# Minibinder variants against a Chitinophagaceae DUF3244 domain-containing protein

Target sequence: MNMKKAIITGLLSVVLLTAVEARNNEKTDANKAKIEVNYTGFFNNDLAFNVRFDNPSGNNVTLTVINEDGENLFKSNFSDKKFEKKFVLLKDADVYKLTFLFQSGKEVYKESFDINVTTREVADVVVKRN

Starting binder sequence: MEEIFDDDDEDIEELAYIMYEISIAIENGDEEALEELFSFIMELAKRNKNRNPGIYRIAKELIEIVGPHLDVVVLFDDDQ

Backbone model:
């Protein structure tokens, strides 16, 4: 950490800029309107993604969340008719790409995010005459 | 009091407190208490990820217990 000069406000508020890009690598159609994955900012200083899925049929849906190396960070099956959960990725995780993969029968929907955490220090200068 | 495992001892005591309060908050359906406890558990996990694997593991288990009550899932990217 470079603590040169009088960087005061930077210690109180660290502004993180996260570049998030959604990319669908697989052909998806009608199910895209039923599935929403959004980066929603910070939750307790970590990255939060809101995942909402309408599943009126109640069929099994497998949600797999994977990193850039294809490792499963989360895998579970859901049959609820409505699904909404917050997924939190630790800010300090070494994850550059996060993929949410939804599978129900033959249908596949995929949403990917490129994660680039940049830290900026913001200085606030106070000068007082004595 | 500044030597040895003072930090680990404080985290162990905090962990015990959190476990007790979680059980009460879940029993009472106290979502606000669970949200506050969740923040403490998250910080405990982060502090111990590379310091005390035992505390880290227990903190992750508590996160998995509390998360469903808040509709939150925490993604851990360790030990692939």
């Amino acid at each position: 950490m470079n603590m040169k000069k009088a960087i005061i406000t930077g210690l109180l508020s660290v502004v993180l800029l996260t570049a998030v890009e959604a990319r669908n690598n697989e052909k998806t159609d009608a199910n895209k309107a039923k599935i929403e994955v959004n980066y929603t900012g910070f939750f307790n200083n970590d990255l939060a993604f809101n995942v909402r899925f309408d599943n009126p049929s109640g069929n099994n849906v497998t949600l797999t969340v994977i990193n850039e190396d294809g490792e499963n960070l989360f895998k579970s099956n859901f049959s609820d008719k409505k699904f909404e959960k917050k997924f939190v990725l630790l800010k300090d995780a070494d994850v550059y790409k996060l993929t949410f993969l939804f599978q129900s029968g033959k249908e596949v929907y995929k949403e990917s995010f490129d994660i680039n955490v940049t830290t900026r220090e913001v200085a606030d200068v106070v000068v007082k005459r004595n | 009091m500044e030597e040895i495992f003072d930090d680990d001892d404080e985290d162990i005591e905090e962990l015990a407190y959190i476990m007790y309060e979680i059980s009460i908050a879940i029993e009472n359906g106290d979502e606000e208490a669970l949200e506050e406890l969740f923040s403490f558990i998250m910080e405990l996990a982060k502090r111990n990820k590379n310091r005390n694997p035992g505390i880290y593991r227990i903190a992750k288990e508590l996160i998995e217990i509390v998360g469903p009550h808040l509709d939150v899932v925490v993604l851990f990217d360790d030990d692939q």

All structures here are computed models, and the binding effects estimated from them have not been tested by experiment.

## The binder's strand and second helix

Variant 1, with D71T, V73N and Q80L, ranks far lower than the start and yields no reliable model of the complex. In the start, binder Asp71 forms a salt bridge with target Lys85, and binder Val73 rests against target Phe74 and Phe87 while its backbone pairs with the target's strand. Removing the charge and putting a polar amide beside those rings could both be costly.

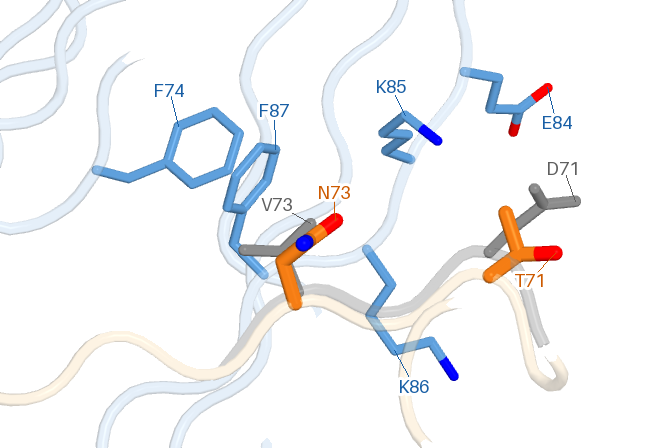
V73N and D71T near target Phe74, Lys85 and Phe87, with old side chains gray, new ones orange and target residues blue. In every panel, a dashed line is a polar contact in that particular model; the discussion ignores those that don't recur across predictions.

Variant 2 carries S39I and V73I and ranks about level with the start, which remains the running best. Binder Ile39 trades serine's hydrogen bond to target Asn44 for nonpolar contact, and Ile73 keeps valine's contacts while also reaching target Lys85.

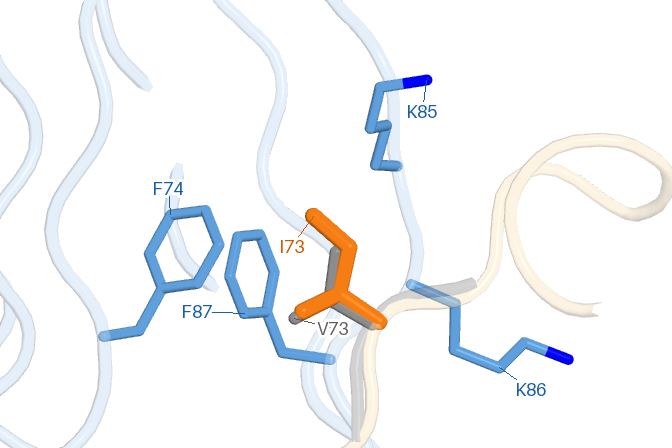
V73I beside target Phe74, Lys85, Lys86 and Phe87.

With S39I, M42I and V73I, variant 3 ranks higher and becomes the running best. Only M42I separates it from variant 2, so that replacement makes the difference in this setting. Binder Ile42 merely grazes the target, as methionine did, so its effect may be indirect: binder Ile39 now reaches target Phe43, and Val74 meets target Leu90.

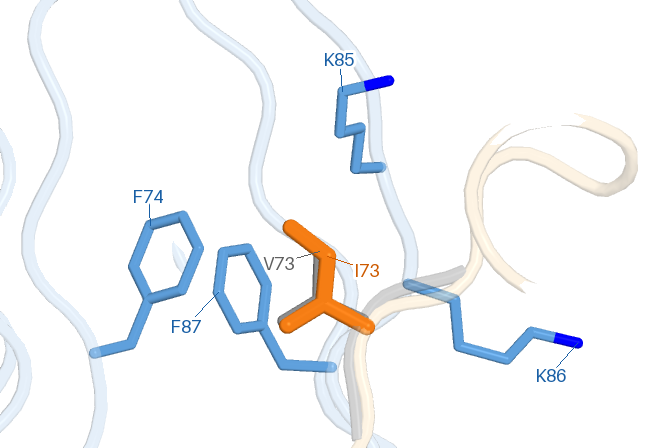
V73I with target Phe74, Lys85, Lys86 and Phe87.

## Around binder position 75

For variant 4, with D71L, L75F and F76Y, predicted affinity is lower. Binder Leu75 sits in a hydrophobic pocket lined by target Val65, Leu73, Phe87, Leu89 and Leu98. Phenylalanine keeps these contacts, and Tyr76 still covers target Leu90. Binder Leu71, however, cannot form the salt bridge to target Lys85, one plausible cause of the decline.

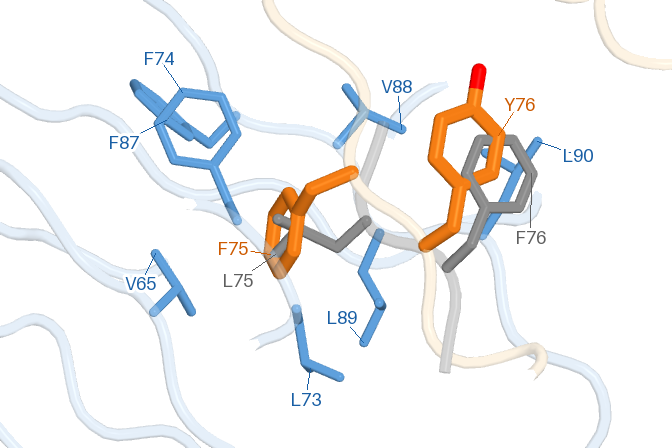
L75F and F76Y among target Val65, Leu73, Phe87, Leu89 and Leu90.

Variant 5 combines I39A, L75K and F76Y and ranks far lower, with no dependable placement of the binder. Lysine would bring a charge into the pocket that binder Leu75 fills, and alanine offers less surface to target Phe43 than Ile39 does.

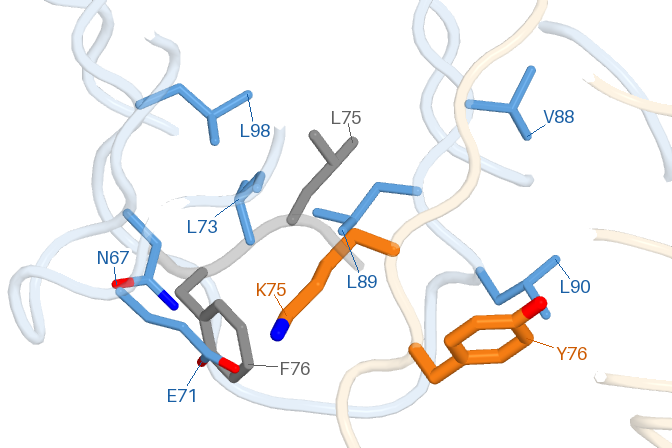
L75K and F76Y near target Leu73, Leu89, Leu90 and Leu98.

L75Q and D77N also put variant 6 far lower, and its binding position is uncertain. Glutamine is neutral, but burying its amide without hydrogen-bond partners is probably unfavorable. Asparagine's effect on the hydrogen bond from binder Asp77 to target Asn67 is unknown.

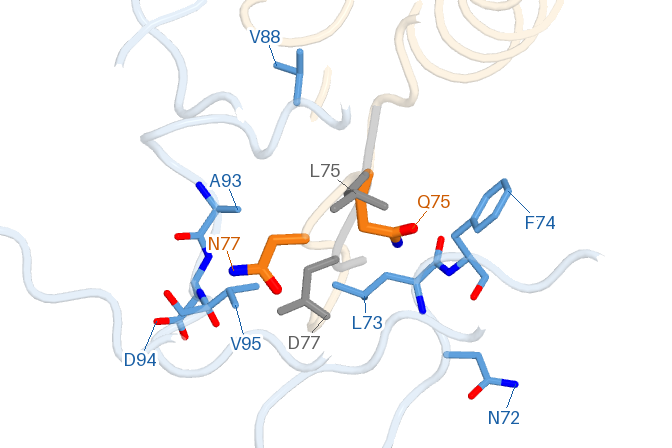
L75Q and D77N, laid onto the earlier design's pose, near target Leu73, Phe74 and Val95.

## The second helix, strand and following loop

Variant 7, with E35K and I73V, leaves predicted affinity essentially unchanged and is not carried forward. Binder Lys35 leans on target Phe43, which glutamate only brushed. Val73 gives up target Lys85 but retains both phenylalanines and the backbone pairing, suggesting that either branched side chain suits this position.

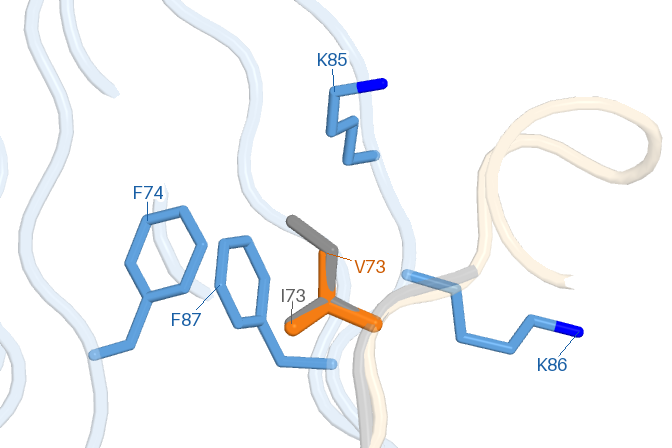
I73V against target Phe74, Lys85 and Phe87.

E35D, L75Y and F76A together rank far lower in variant 8. Binder Tyr75 no longer contacts target Val65 or Leu98, perhaps because its larger, hydroxyl-tipped ring fits the pocket poorly. Binder Asp77 also loses its hydrogen bond to target Asn67. Ala76 still meets target Leu90, while Asp35 makes no lasting contact.

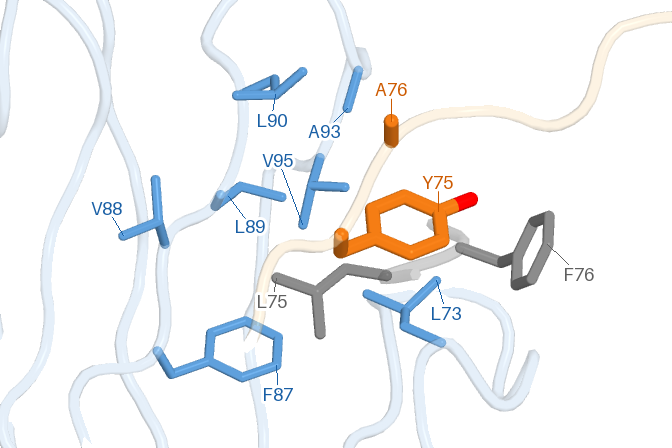
L75Y and F76A beside target Leu73, Phe87, Leu89 and Leu90.

Predicted affinity is lower for variant 9, which has I39E, K49R and D77H. Binder Arg49 gains a salt bridge with target Asp92. His77 hydrogen-bonds to target Glu71, where aspartate faced a like charge, but lets go of Asn67. Binder Glu39 abandons isoleucine's contact with target Phe43, and these losses may outweigh the new polar pairings.

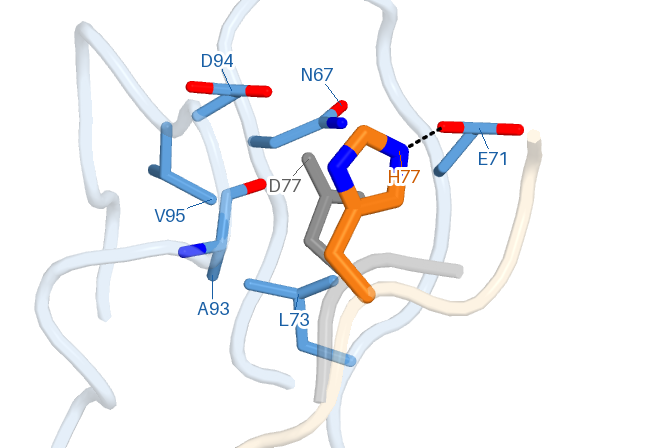
D77H near target Asn67, Glu71, Leu73 and Ala93.

## Around target Asp46 and Leu90

Variant 10, with K46L and F76Q, ranks far lower. Binder Leu46 stays against target Leu90 but forfeits lysine's salt bridge to target Asp46. Binder Gln76 leaves Leu90, which phenylalanine covered. Either the lost charge pair or the lost hydrophobic cover could account for the drop.

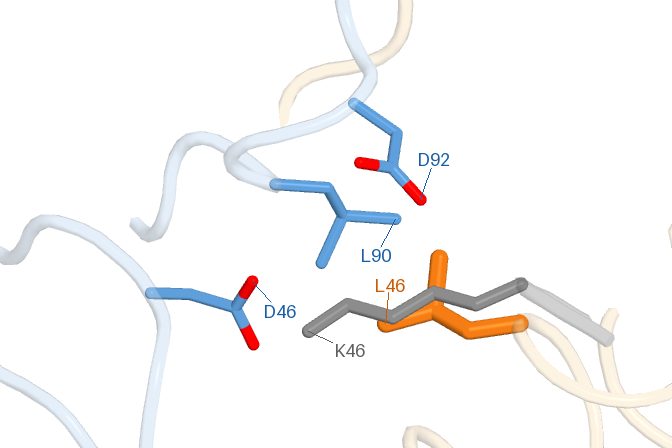
K46L beside target Asp46, Leu90 and Asp92.

Variant 11 brings E35D, I42V and K46R, and it ranks lower. Binder Arg46 forms salt bridges with target Asp46 and Asp92 but leaves Leu90. Meanwhile binder Asp35, Ile39 and Val42 all lose touch with target Phe43. An added salt bridge apparently does not make up for the lost nonpolar contact.

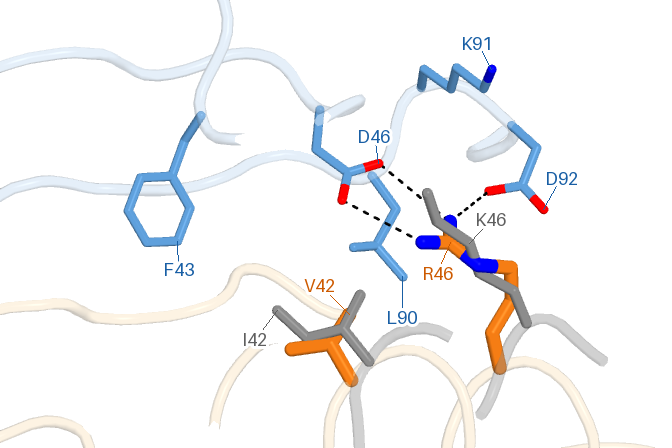
K46R and I42V near target Phe43, Asp46, Leu90 and Asp92.

## Along the binder's strand

With K49R, V74F and L75V, variant 12 has lower predicted affinity. Binder Phe74 extends beyond target Leu90 to Asp46 and Val88, but the shorter Val75 loses target Val65, Phe87 and Leu98, probably leaving the pocket underfilled. Binder Phe76 also loses target Leu90, Asp77 loses Asn67, and Arg49 forms no salt bridge this time.

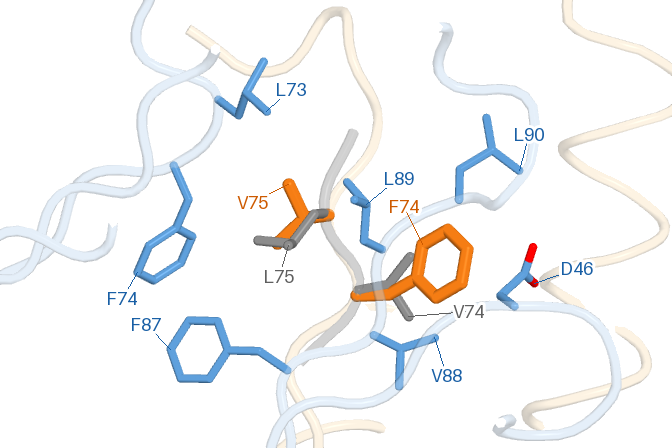
L75V and V74F near target Leu73, Val88, Leu89 and Leu90, with the old binder laid onto the new pose.

Variant 13, carrying E35D, I73L and L75F, ranks far lower and gives no trustworthy arrangement of the complex. Phe75 was accommodated in variant 4, so it is unlikely to be the whole explanation. Leucine at binder position 73 lacks the beta-branching of valine and isoleucine, which favors strands, and this may weaken pairing with the target.

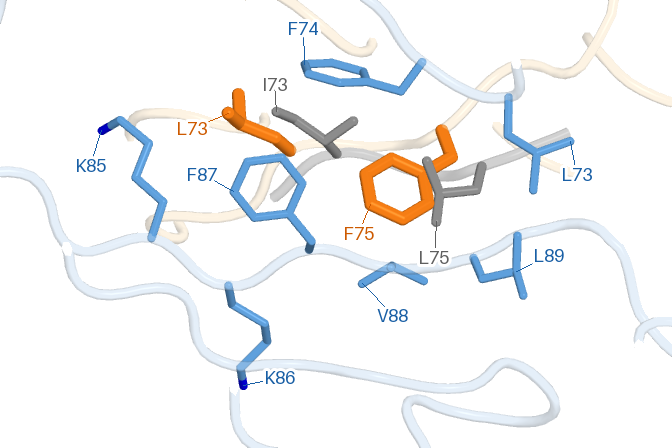
L75F and I73L near target Leu73, Phe74, Phe87 and Leu89.

The pair K46H and L75Y ranks far lower as variant 14, again without a well-defined binding position. A mostly neutral histidine is a poor substitute in the salt bridge to target Asp46. Tyrosine at binder position 75 also accompanied the large drop in variant 8.

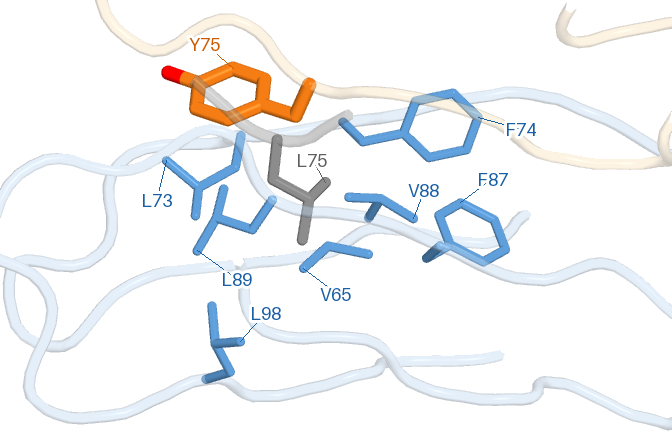
L75Y near target Val65, Leu73, Phe87 and Leu98.

## Target Phe43 and the interface edges

Variant 15, with F38L and V72I, ranks higher and becomes the running best. Binder Leu38 preserves phenylalanine's contact with target Phe43. Ile72 keeps valine's contact with target Lys86 and now reaches Phe43 too, while binder Asp71 settles against target Lys85. Enclosing the Phe43 ring from both helix and strand may explain the gain, though neither replacement is tested alone.

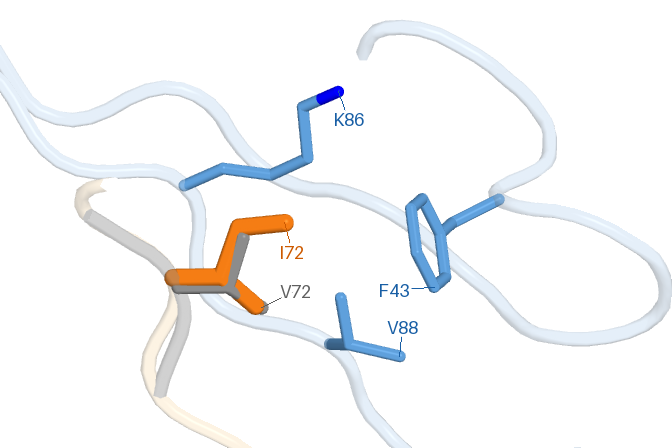
V72I beside target Phe43, Lys86 and Val88.

L34Q, F76H and Q80N give variant 16 a lower predicted affinity. Binder positions 34 and 80 have no stable target contact before or after. The more polar His76 only skims target Leu90, making the loss of phenylalanine's cover the likeliest cause, although effects on the binder's own fold cannot be excluded.

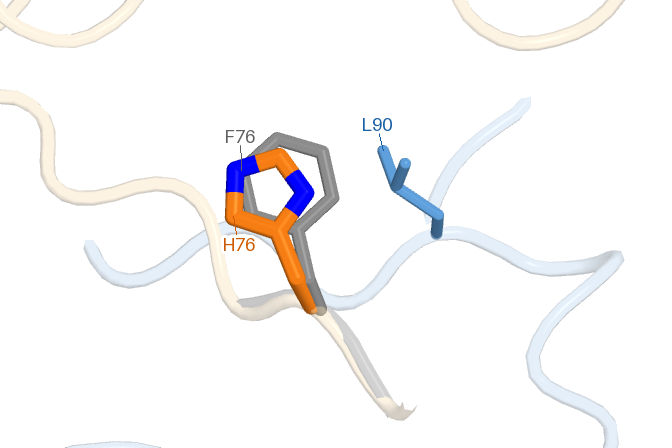
F76H beside target Leu90.

Variant 17, with E43Q and Q80M, ranks about the same as the running best and is not kept. Binder Gln43 removes a negative charge near target Asp46 and lightly touches Asn44, while Met80 makes no persistent contact. That repulsion seems to matter little, or its relief is offset as binder Asp71 loses its close fit against target Lys85.

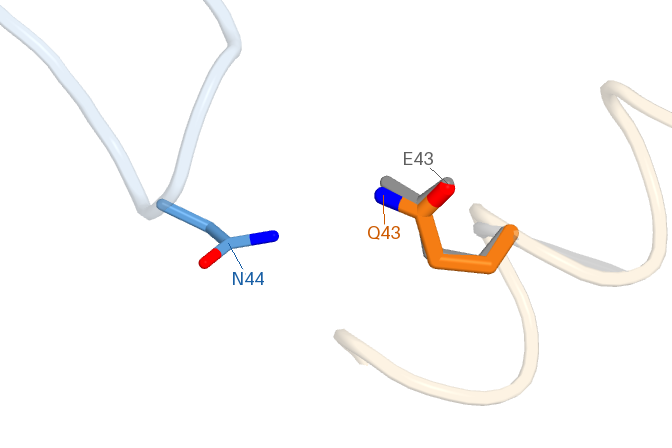
E43Q near target Asn44, with the old binder laid onto the new pose.

## What the predictions favor

The best design overall is variant 15, which carries F38L, S39I, M42I, V72I and V73I. It ranks higher than the start, and its interface is modeled with confidence.

Final binder sequence: MEEIFDDDDEDIEELAYIMYEISIAIENGDEEALEELLIFIIELAKRNKNRNPGIYRIAKELIEIVGPHLDIIVLFDDDQ

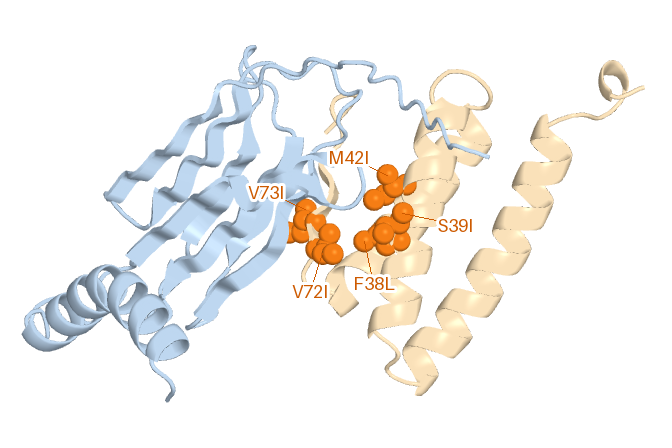
The whole final complex, with the target pale blue, the binder pale orange and side chains that differ from the start as orange spheres.

The predictions favor a binder strand that pairs through backbone hydrogen bonds with target Lys86 and Val88. On it, position 73 suits valine or isoleucine against target Phe74 and Phe87, and position 75 suits leucine in the hydrophobic pocket. Every variant with a charged, polar, aromatic or smaller residue at 75 ranks lower, although each also carries other replacements.

Beside the strand, the models favor aliphatic side chains at binder positions 38, 39 and 72 around target Phe43, supported by isoleucine at 42, and phenylalanine at 76 over target Leu90. They also favor keeping binder Lys46 with target Asp46, binder Asp71 with target Lys85, and binder Asp77 with target Asn67.

The changes to avoid, on these predictions, are polar side chains at binder positions 73, 75 and 76, and new salt bridges to target Asp92 that come with a loss of existing contacts.